Engineer: The binder covers a patch of helices and loops on a HigA-family antidote protein, including its N-terminal stretch. The target is: MRVPTNRRPPHPGRILRKYFLDNLGIDQQQLANGIGVEYKRINSIVNERRDISEDTALRLAKYFGNTPGFWLNLQSVYNLYKAEQKVREELDKIRTFTVSSCTSEQIESDRITNIDKGDSSILANSPRDD

The starting nanobody is: QVQLVESGGGLVQAGGSLRLSCAASGFYFNLYDAHWYRQAPGKEREWVAAITVILGRTHYADSVKGRFTISRDNAKNTVYLQMNSLKPEDTAVYYCNVKDTILYDEPYSYWGQGTQVTVSS

The two are predicted to dock like this:
């Protein structure tokens, strides 16, 4: 998964408030009652003080008719951005592993390209880059 | 690594139907609004349809309303355009587009390569 690194993603609570509560005219107490949690949990999420847990994601998905993955992916995007900001310098020091470290110069040009039984298409690292 | 690949285009007689598909990979597809655009030879690219990530609401250009249906399958990371009652005027290259509108105030657009639809009279 890849997002532009120069843009700060919103906390999932902002998405919940803006696109679900405000847009549908649902207040926080109504949501808390509807998903069977205390008001404080909803208030903390909406005010960006609390993450959306797996439990909350399941409850929100059932209530709004979407998927837990929607909420968890929002949380993941936010968390990855924050984590990257904290460890950027250390990440810059990490070299990408190659198929054979003792022959890394031999394969740098083709990267993950392998020549196996006729399939050498780039297998691509799943996150975006490189 | 963001990829959108359209398929399903082709030649069809007026009055016929086609279903376009757009397969997405390399990103969290379920966080993005999805759109179809089209461009006929010598014309500006025009918007055709959208399906939002919030509650799956659909929107259509007046020229296709009632004939085209956009849908998405988040489990397959795919958006579809069902095109019915096709007219020669629908002849165009159709492009899949996704926008990260809910994530950012200045959303980026990501485009597929397009698939040709030709409607013969």
């Amino acid at each position: 998964m890849r997002v532009p690194t120069n843009r700060r993603p919103p906390h999932p609570g902002r998405i919940l408030r803006k696109y679900f509560l405000d847009n549908l005219g649902i207040d926080q107490q109504q949501l808390a009652n509807g998903i069977g949690v205390e008001y404080k949990r909803i208030n903390s999420i909406v005010n960006e003080r609390r993450d959306i847990s797996e439990d909350t994601a399941l409850r929100l998905a059932k209530y709004f008719g979407n998927t837990p993955g929607f909420w968890l992916n929002l949380q993941s995007v936010y968390n990855l951005y924050k984590a990257e900001q904290k460890v950027r310098e250390e990440l810059d020091k990490i070299r990408t592993f190659t198929v054979s470290s003792c022959t890394s110069e031999q394969i740098e040009s083709d990267r993950i390209t392998n020549i196996d039984k006729g399939d050498s298409s780039i297998l691509a690292n799943s996150p975006r880059d490189d | 690594q963001v990829q959108l690949v359209e398929s399903g285009g082709g030649l069809v007689q007026a009055g016929g139907s086609l279903r376009l598909s757009c397969a997405a990979s390399g990103f969290y597809f379920n966080l993005y609004d999805a759109h179809w655009y089209r461009q006929a030879p010598g014309k500006e690219r025009e918007w055709v349809a959208a399906i939002t990530v919030i509650l799956g609401r659909t929107h259509y250009a007046d020229s296709v309303k009632g004939r085209f249906t956009i849908s998405r399958d988040n489990a397959k990371n795919t958006v579809y355009l069902q095109m019915n009652s096709l007219k020669p005027e629908d002849t165009a290259v159709y492009y899949c587009n996704v926008k990260d509108t809910i994530l950012y105030d200045e959303p980026y657009s990501y485009w597929g390569q397009g698939t040709q639809v030709t409607v013969s009279s």

Analyst: Numbering runs sequentially along each chain, with no antibody scheme. All structures and effects here come from a prediction and may not reflect real binding.

Engineer: What comes of mutating the nanobody's tyrosine 28 to threonine, leucine 55 to glycine and glycine 56 to asparagine?

Analyst: That variant is computed to be strongly unfavorable. In CDR1, Tyr28 lies against target Met1, Asn73 and Val77 and hydrogen-bonds to Ser76; in CDR2, Leu55 touches target Leu24. Both shrink and no reliable pose remains, but the blame cannot be divided among the mutations.

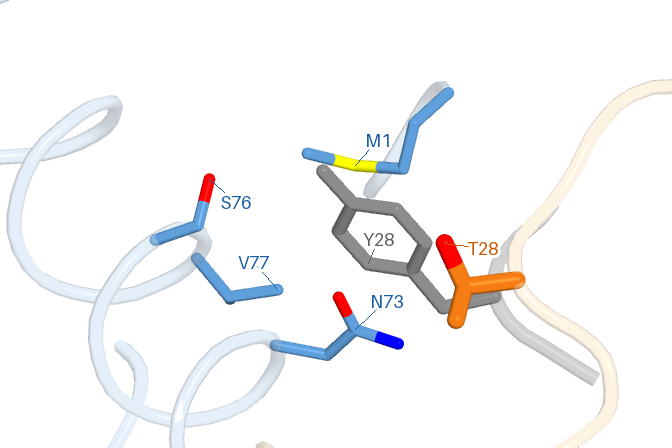
Tyrosine 28 to threonine, overlaid on the earlier pose near Met1, Asn73, Ser76 and Val77, with the old side chain gray, the new orange and target residues blue. The close-ups each come from a single predicted structure, whose polar contacts are dashed; the text goes by what most predictions agree on, which may be fewer bonds.

Engineer: And tyrosine 28 to glutamate alone?

Analyst: It comes out behind in the prediction. Glu28 reaches target Arg2 and hydrogen-bonds to Asn73, but the binder shifts and its Tyr108 leaves target Pro4. A charged group seems a poor substitute for the ring's packing.

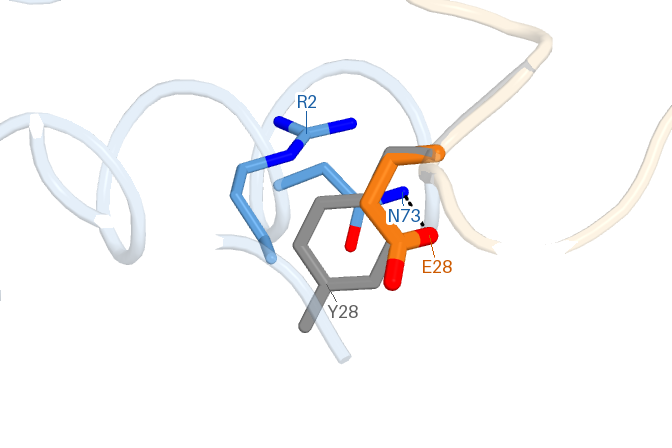
Tyrosine 28 to glutamate near target Arg2 and Asn73, with the old binder overlaid on the new pose.

Engineer: What about leucine 31 to phenylalanine?

Analyst: This is predicted to diminish binding sharply. Leu31, in CDR1, nestles against target Phe70, Asn73 and Leu74, whereas the variant has no dependable pose. The ring may be too bulky there.

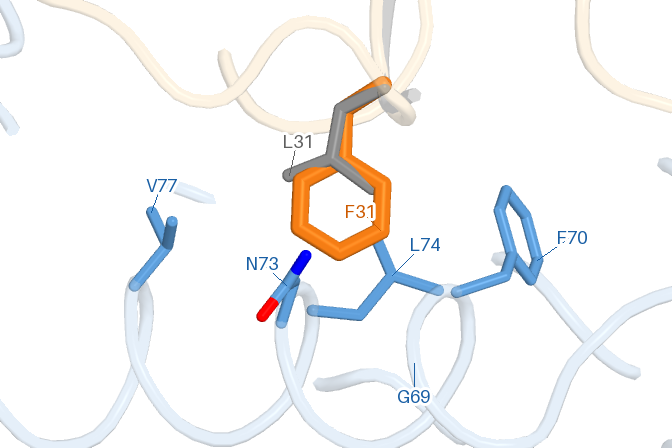
Leucine 31 to phenylalanine, overlaid on the earlier pose near target Phe70, Asn73 and Leu74.

Engineer: Next door, asparagine 30 to lysine?

Analyst: It falls far behind in the prediction. Asn30 hydrogen-bonds to target Asn73, and with lysine the binder's placement becomes uncertain. A long, charged chain probably cannot reproduce that close polar pairing.

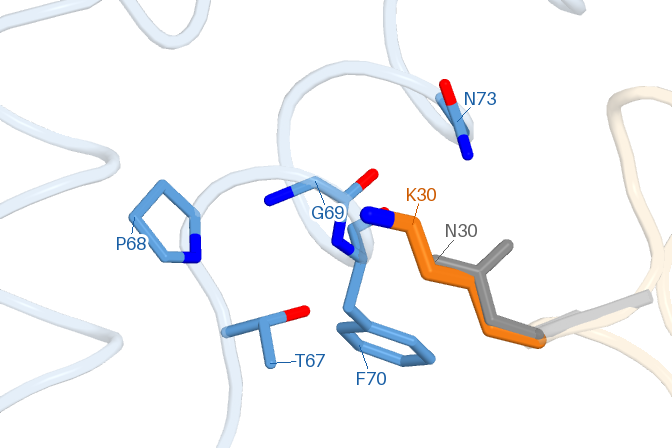
Asparagine 30 to lysine, overlaid on the earlier pose near target Gly69, Phe70 and Asn73.

Engineer: In CDR3, how does tyrosine 110 to methionine fare?

Analyst: It is computed to be about neutral, so the starting design remains the running best. Tyr110 only grazes target Pro4, and methionine has no lasting contact. The pose shifts and adds contacts, including a salt bridge from binder Glu106 to target Arg7, without net benefit.

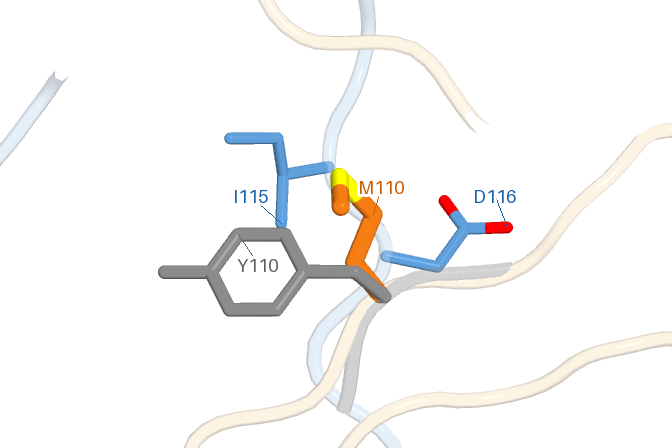
Tyrosine 110 to methionine near target Ile115 and Asp116, with the old binder overlaid on the new pose.

Engineer: And tyrosine 108 to glutamate?

Analyst: This mutation is predicted to boost binding and joins the running best. The CDR3 residue trades packing on target Pro4 for packing and a salt bridge with Arg7. Pairing opposite charges plausibly helps, although the pose shifts and binder Leu55 leaves target Leu24.

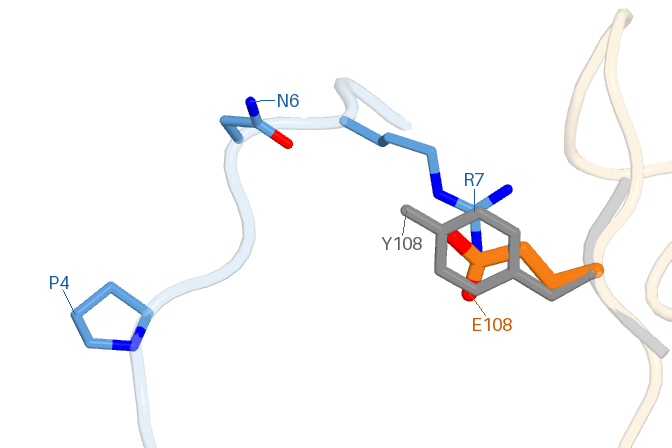
Tyrosine 108 to glutamate beside target Pro4, Asn6 and Arg7.

Engineer: What about phenylalanine 29 to leucine with tyrosine 104 to phenylalanine?

Analyst: The pair comes out ahead in the prediction, and both carry forward. Position 29, in CDR1, has no stable target contact either way. In CDR3, Phe104 keeps tyrosine's packing on target Arg7, Arg8 and Pro9 and adds Val3. As the pose shifts, binder Val2 meets target Pro4, Ile102 meets Ile15, and Thr101's backbone bonds to Tyr19, while binder Asp100 and Glu108 lose their salt bridges to Arg7. Broader nonpolar packing may compensate, but neither mutation can claim the gain alone.

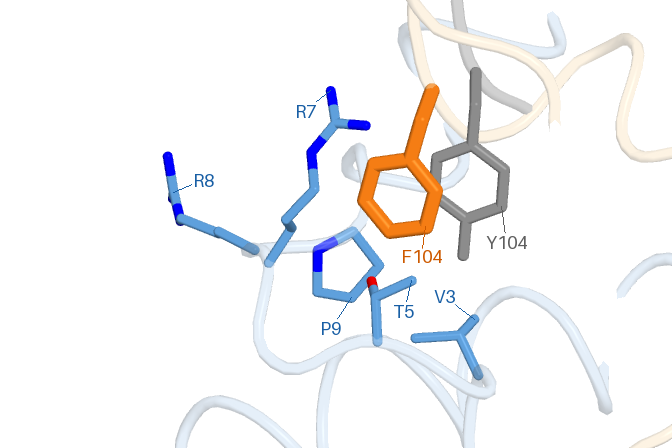
Tyrosine 104 to phenylalanine among target Val3, Arg7, Arg8 and Pro9.

Engineer: How about tyrosine 28 to phenylalanine?

Analyst: The prediction puts it level with the running best, which keeps tyrosine. Phe28 still covers target Asn73 and Val77 but loses Met1 and the hydrogen bond to Ser76, while binder Asp105 gains a salt bridge with target Arg14. The ring appears to matter more than its hydroxyl.

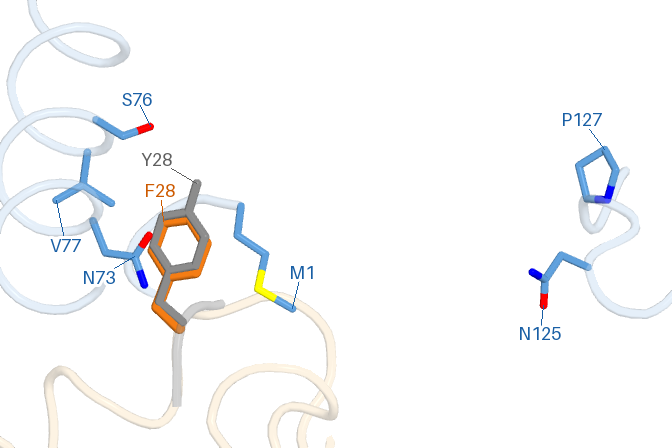
Tyrosine 28 to phenylalanine near target Met1, Asn73, Ser76 and Val77.

Engineer: And phenylalanine 104 to leucine?

Analyst: That is computed to be unfavorable. The pose shifts, and leucine retains target Arg7 but loses Val3, Arg8 and Pro9. Spanning this loop seems to take a broad, flat side chain.

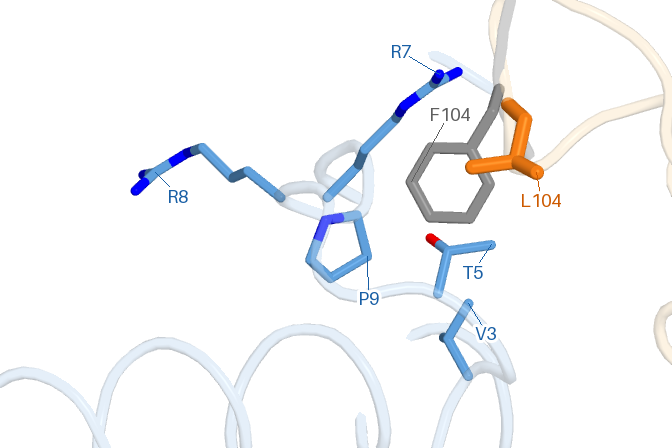
Phenylalanine 104 to leucine beside target Val3, Arg7, Arg8 and Pro9.

Engineer: What happens with asparagine 30 to leucine plus leucine 55 to tyrosine?

Analyst: Predicted binding diminishes greatly, and the binder adopts a different pose. Leu30 touches target Val77 instead of hydrogen-bonding to Asn73. Position 55, which now rests on target Phe64 in the running best, bonds to Tyr19's backbone instead. Losing Asn30 fits the lysine result, though either mutation could be responsible.

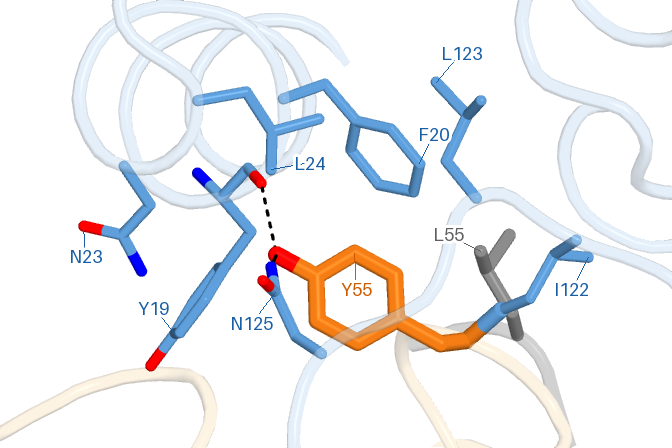
Leucine 55 to tyrosine near target Tyr19, Phe20 and Leu24, with the old binder overlaid on the new pose.

Engineer: And isoleucine 54 to leucine, glutamate 106 to aspartate and tyrosine 110 to tryptophan?

Analyst: Together they are computed to be favorable and enter the running best. In CDR2, Leu54 keeps the packing on target Tyr19 and Phe20 and adds a backbone hydrogen bond to Asn66. Asp106 forms a salt bridge with target Arg7, which glutamate only brushed, and Trp110 lies on Pro4 as tyrosine did. The shifted pose brings binder Leu31 onto target Val77 but breaks Thr101's bond to Tyr19. The new polar links may help, though no mutation is isolated.

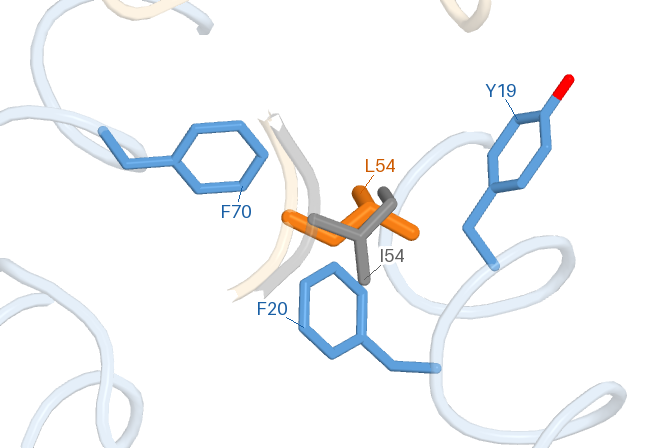
Isoleucine 54 to leucine against target Tyr19, Phe20 and Phe70.

Engineer: What does threonine 101 to isoleucine do?

Analyst: Predicted binding is essentially unchanged, so threonine stays. With a shift in pose, this CDR3 residue goes from skimming target Tyr19 to hydrogen-bonding with it. That bond uses the binder's backbone, which may be why the side chain matters little.

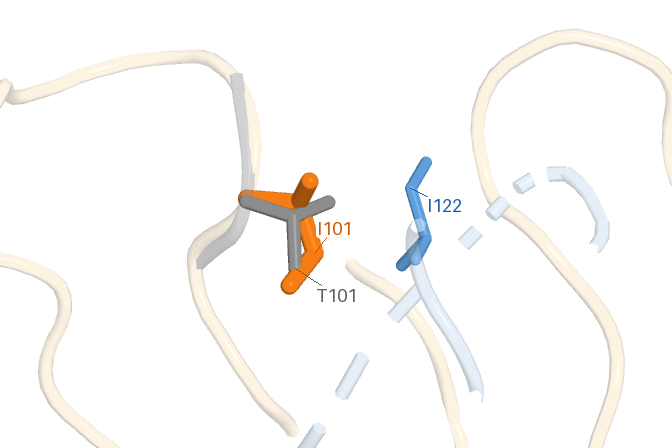
Threonine 101 to isoleucine near target Ile122, with the old binder overlaid on the new pose.

Engineer: And tyrosine 32 to isoleucine?

Analyst: The prediction leaves it far behind. Tyr32, in CDR1, packs against target Pro4; isoleucine does not. The binder shifts, its Val2 and Phe27 also leave Pro4, and Leu31 leaves Val77. Binder Asp100 and Glu108 regain salt bridges to Arg7, apparently too little to replace that packing.

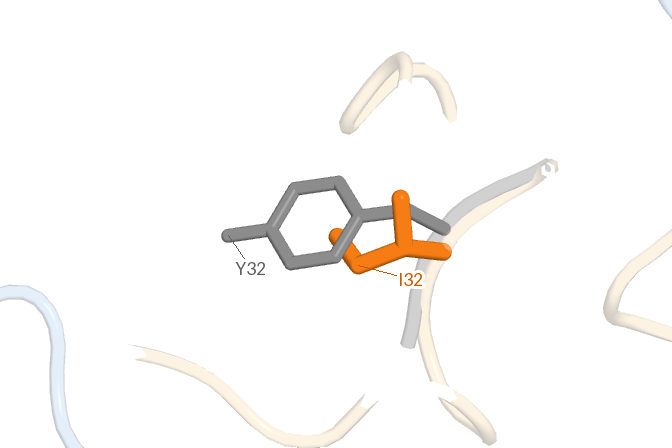
Tyrosine 32 to isoleucine, with the old binder overlaid on the new pose and no target residue close enough to draw.

Engineer: How about tyrosine 28 to phenylalanine, leucine 31 to proline and tyrosine 32 to leucine?

Analyst: The combination is computed to be highly unfavorable, with no trustworthy pose. Phe28 was tolerated alone, so suspicion falls on the others. Proline could distort CDR1 where Leu31 meets the target helix, and Leu32 lacks the ring that rests on target Pro4.

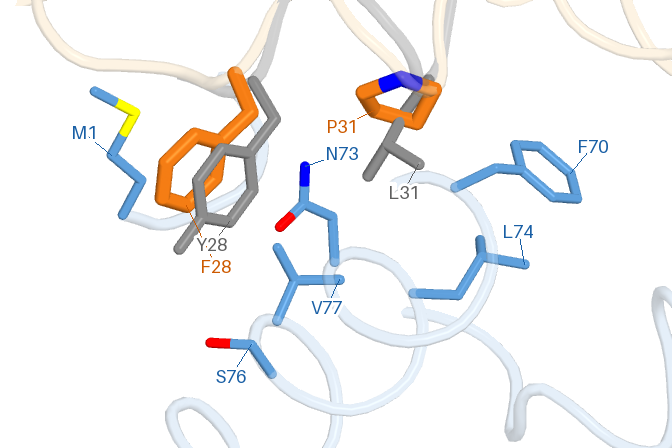
Tyrosine 28 to phenylalanine and leucine 31 to proline, overlaid on the earlier pose near target Phe70, Asn73, Leu74 and Val77.

Engineer: And phenylalanine 104 to valine?

Analyst: It is predicted to diminish binding severely, and no pose is convincing. Valine is shorter still than leucine and presumably cannot cover target Val3, Arg7, Arg8 and Pro9 as the ring does.

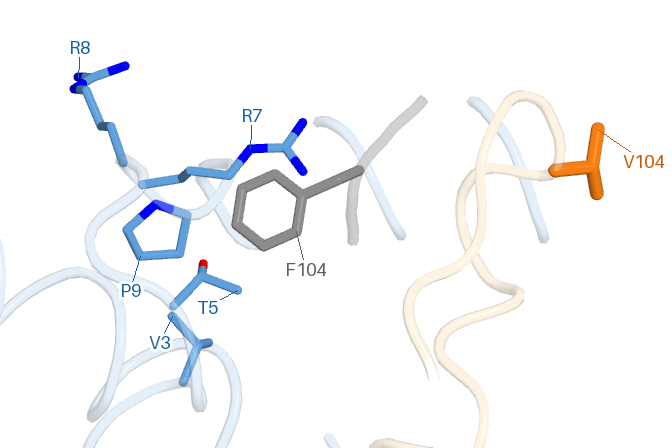
Phenylalanine 104 to valine, overlaid on the earlier pose near target Val3, Arg7, Arg8 and Pro9.

Engineer: What about leucine 103 to isoleucine?

Analyst: It comes out behind in the prediction. Leu103, in CDR3, rests on target Pro10, while isoleucine only grazes Pro10 and Leu74. The pose shifts and binder Leu31 loses target Val77. Branching closer to the backbone may spoil the fit.

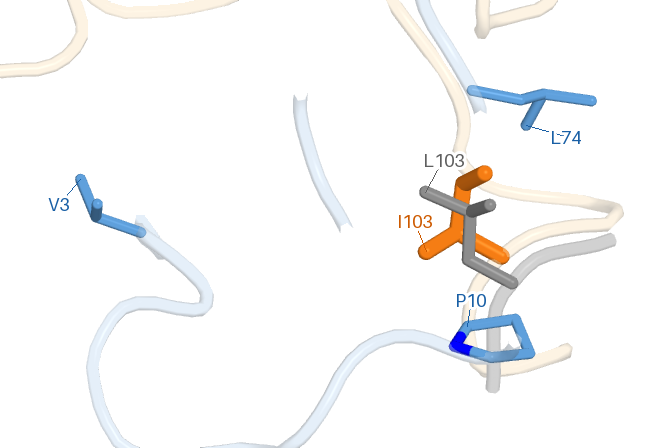
Leucine 103 to isoleucine near target Val3, Pro10 and Leu74.

Engineer: Which design is best overall?

Analyst: The one carrying Leu29, Leu54, Phe104, Asp106, Glu108 and Trp110. It comes out far ahead of the start in the prediction, with a confidently modelled interface: QVQLVESGGGLVQAGGSLRLSCAASGFYLNLYDAHWYRQAPGKEREWVAAITVLLGRTHYADSVKGRFTISRDNAKNTVYLQMNSLKPEDTAVYYCNVKDTILFDDPESWWGQGTQVTVSS

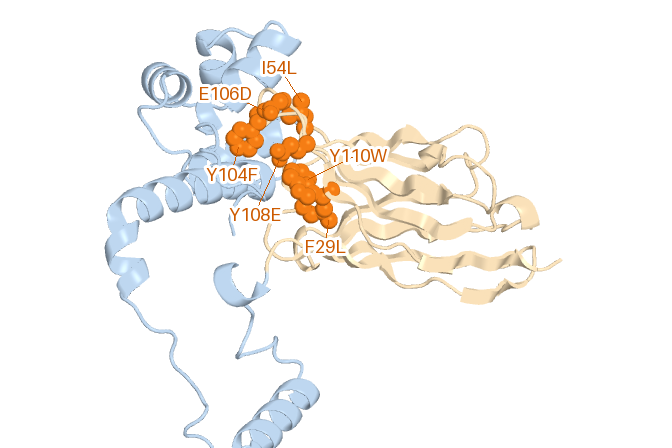
The final complex, with the target pale blue, the binder pale orange and side chains that differ from the start as orange spheres.

Engineer: So what does this target want from a binder?

Analyst: The predictions favor close nonpolar packing with a few well-placed polar links. Against the target helix bearing Phe70, Asn73 and Val77, they favor an aromatic ring at binder position 28, asparagine at 30 and leucine at 31. Along the N-terminal stretch, they favor rings at 32 for Pro4 and at 104 for Val3 and Arg7 through Pro9, leucine at 103 for Pro10, and an acidic CDR3 residue near Arg7. Binder Val53, Leu54, Leu55 and Ile102 cover the hydrophobic patch around target Tyr19, Phe20, Phe64 and Phe70.

The predictions discourage replacing the rings at 32 or 104 with smaller aliphatic chains, putting a negative charge at 28, enlarging 31, or disturbing Asn30. An added salt bridge is not expected to help if it costs that core packing.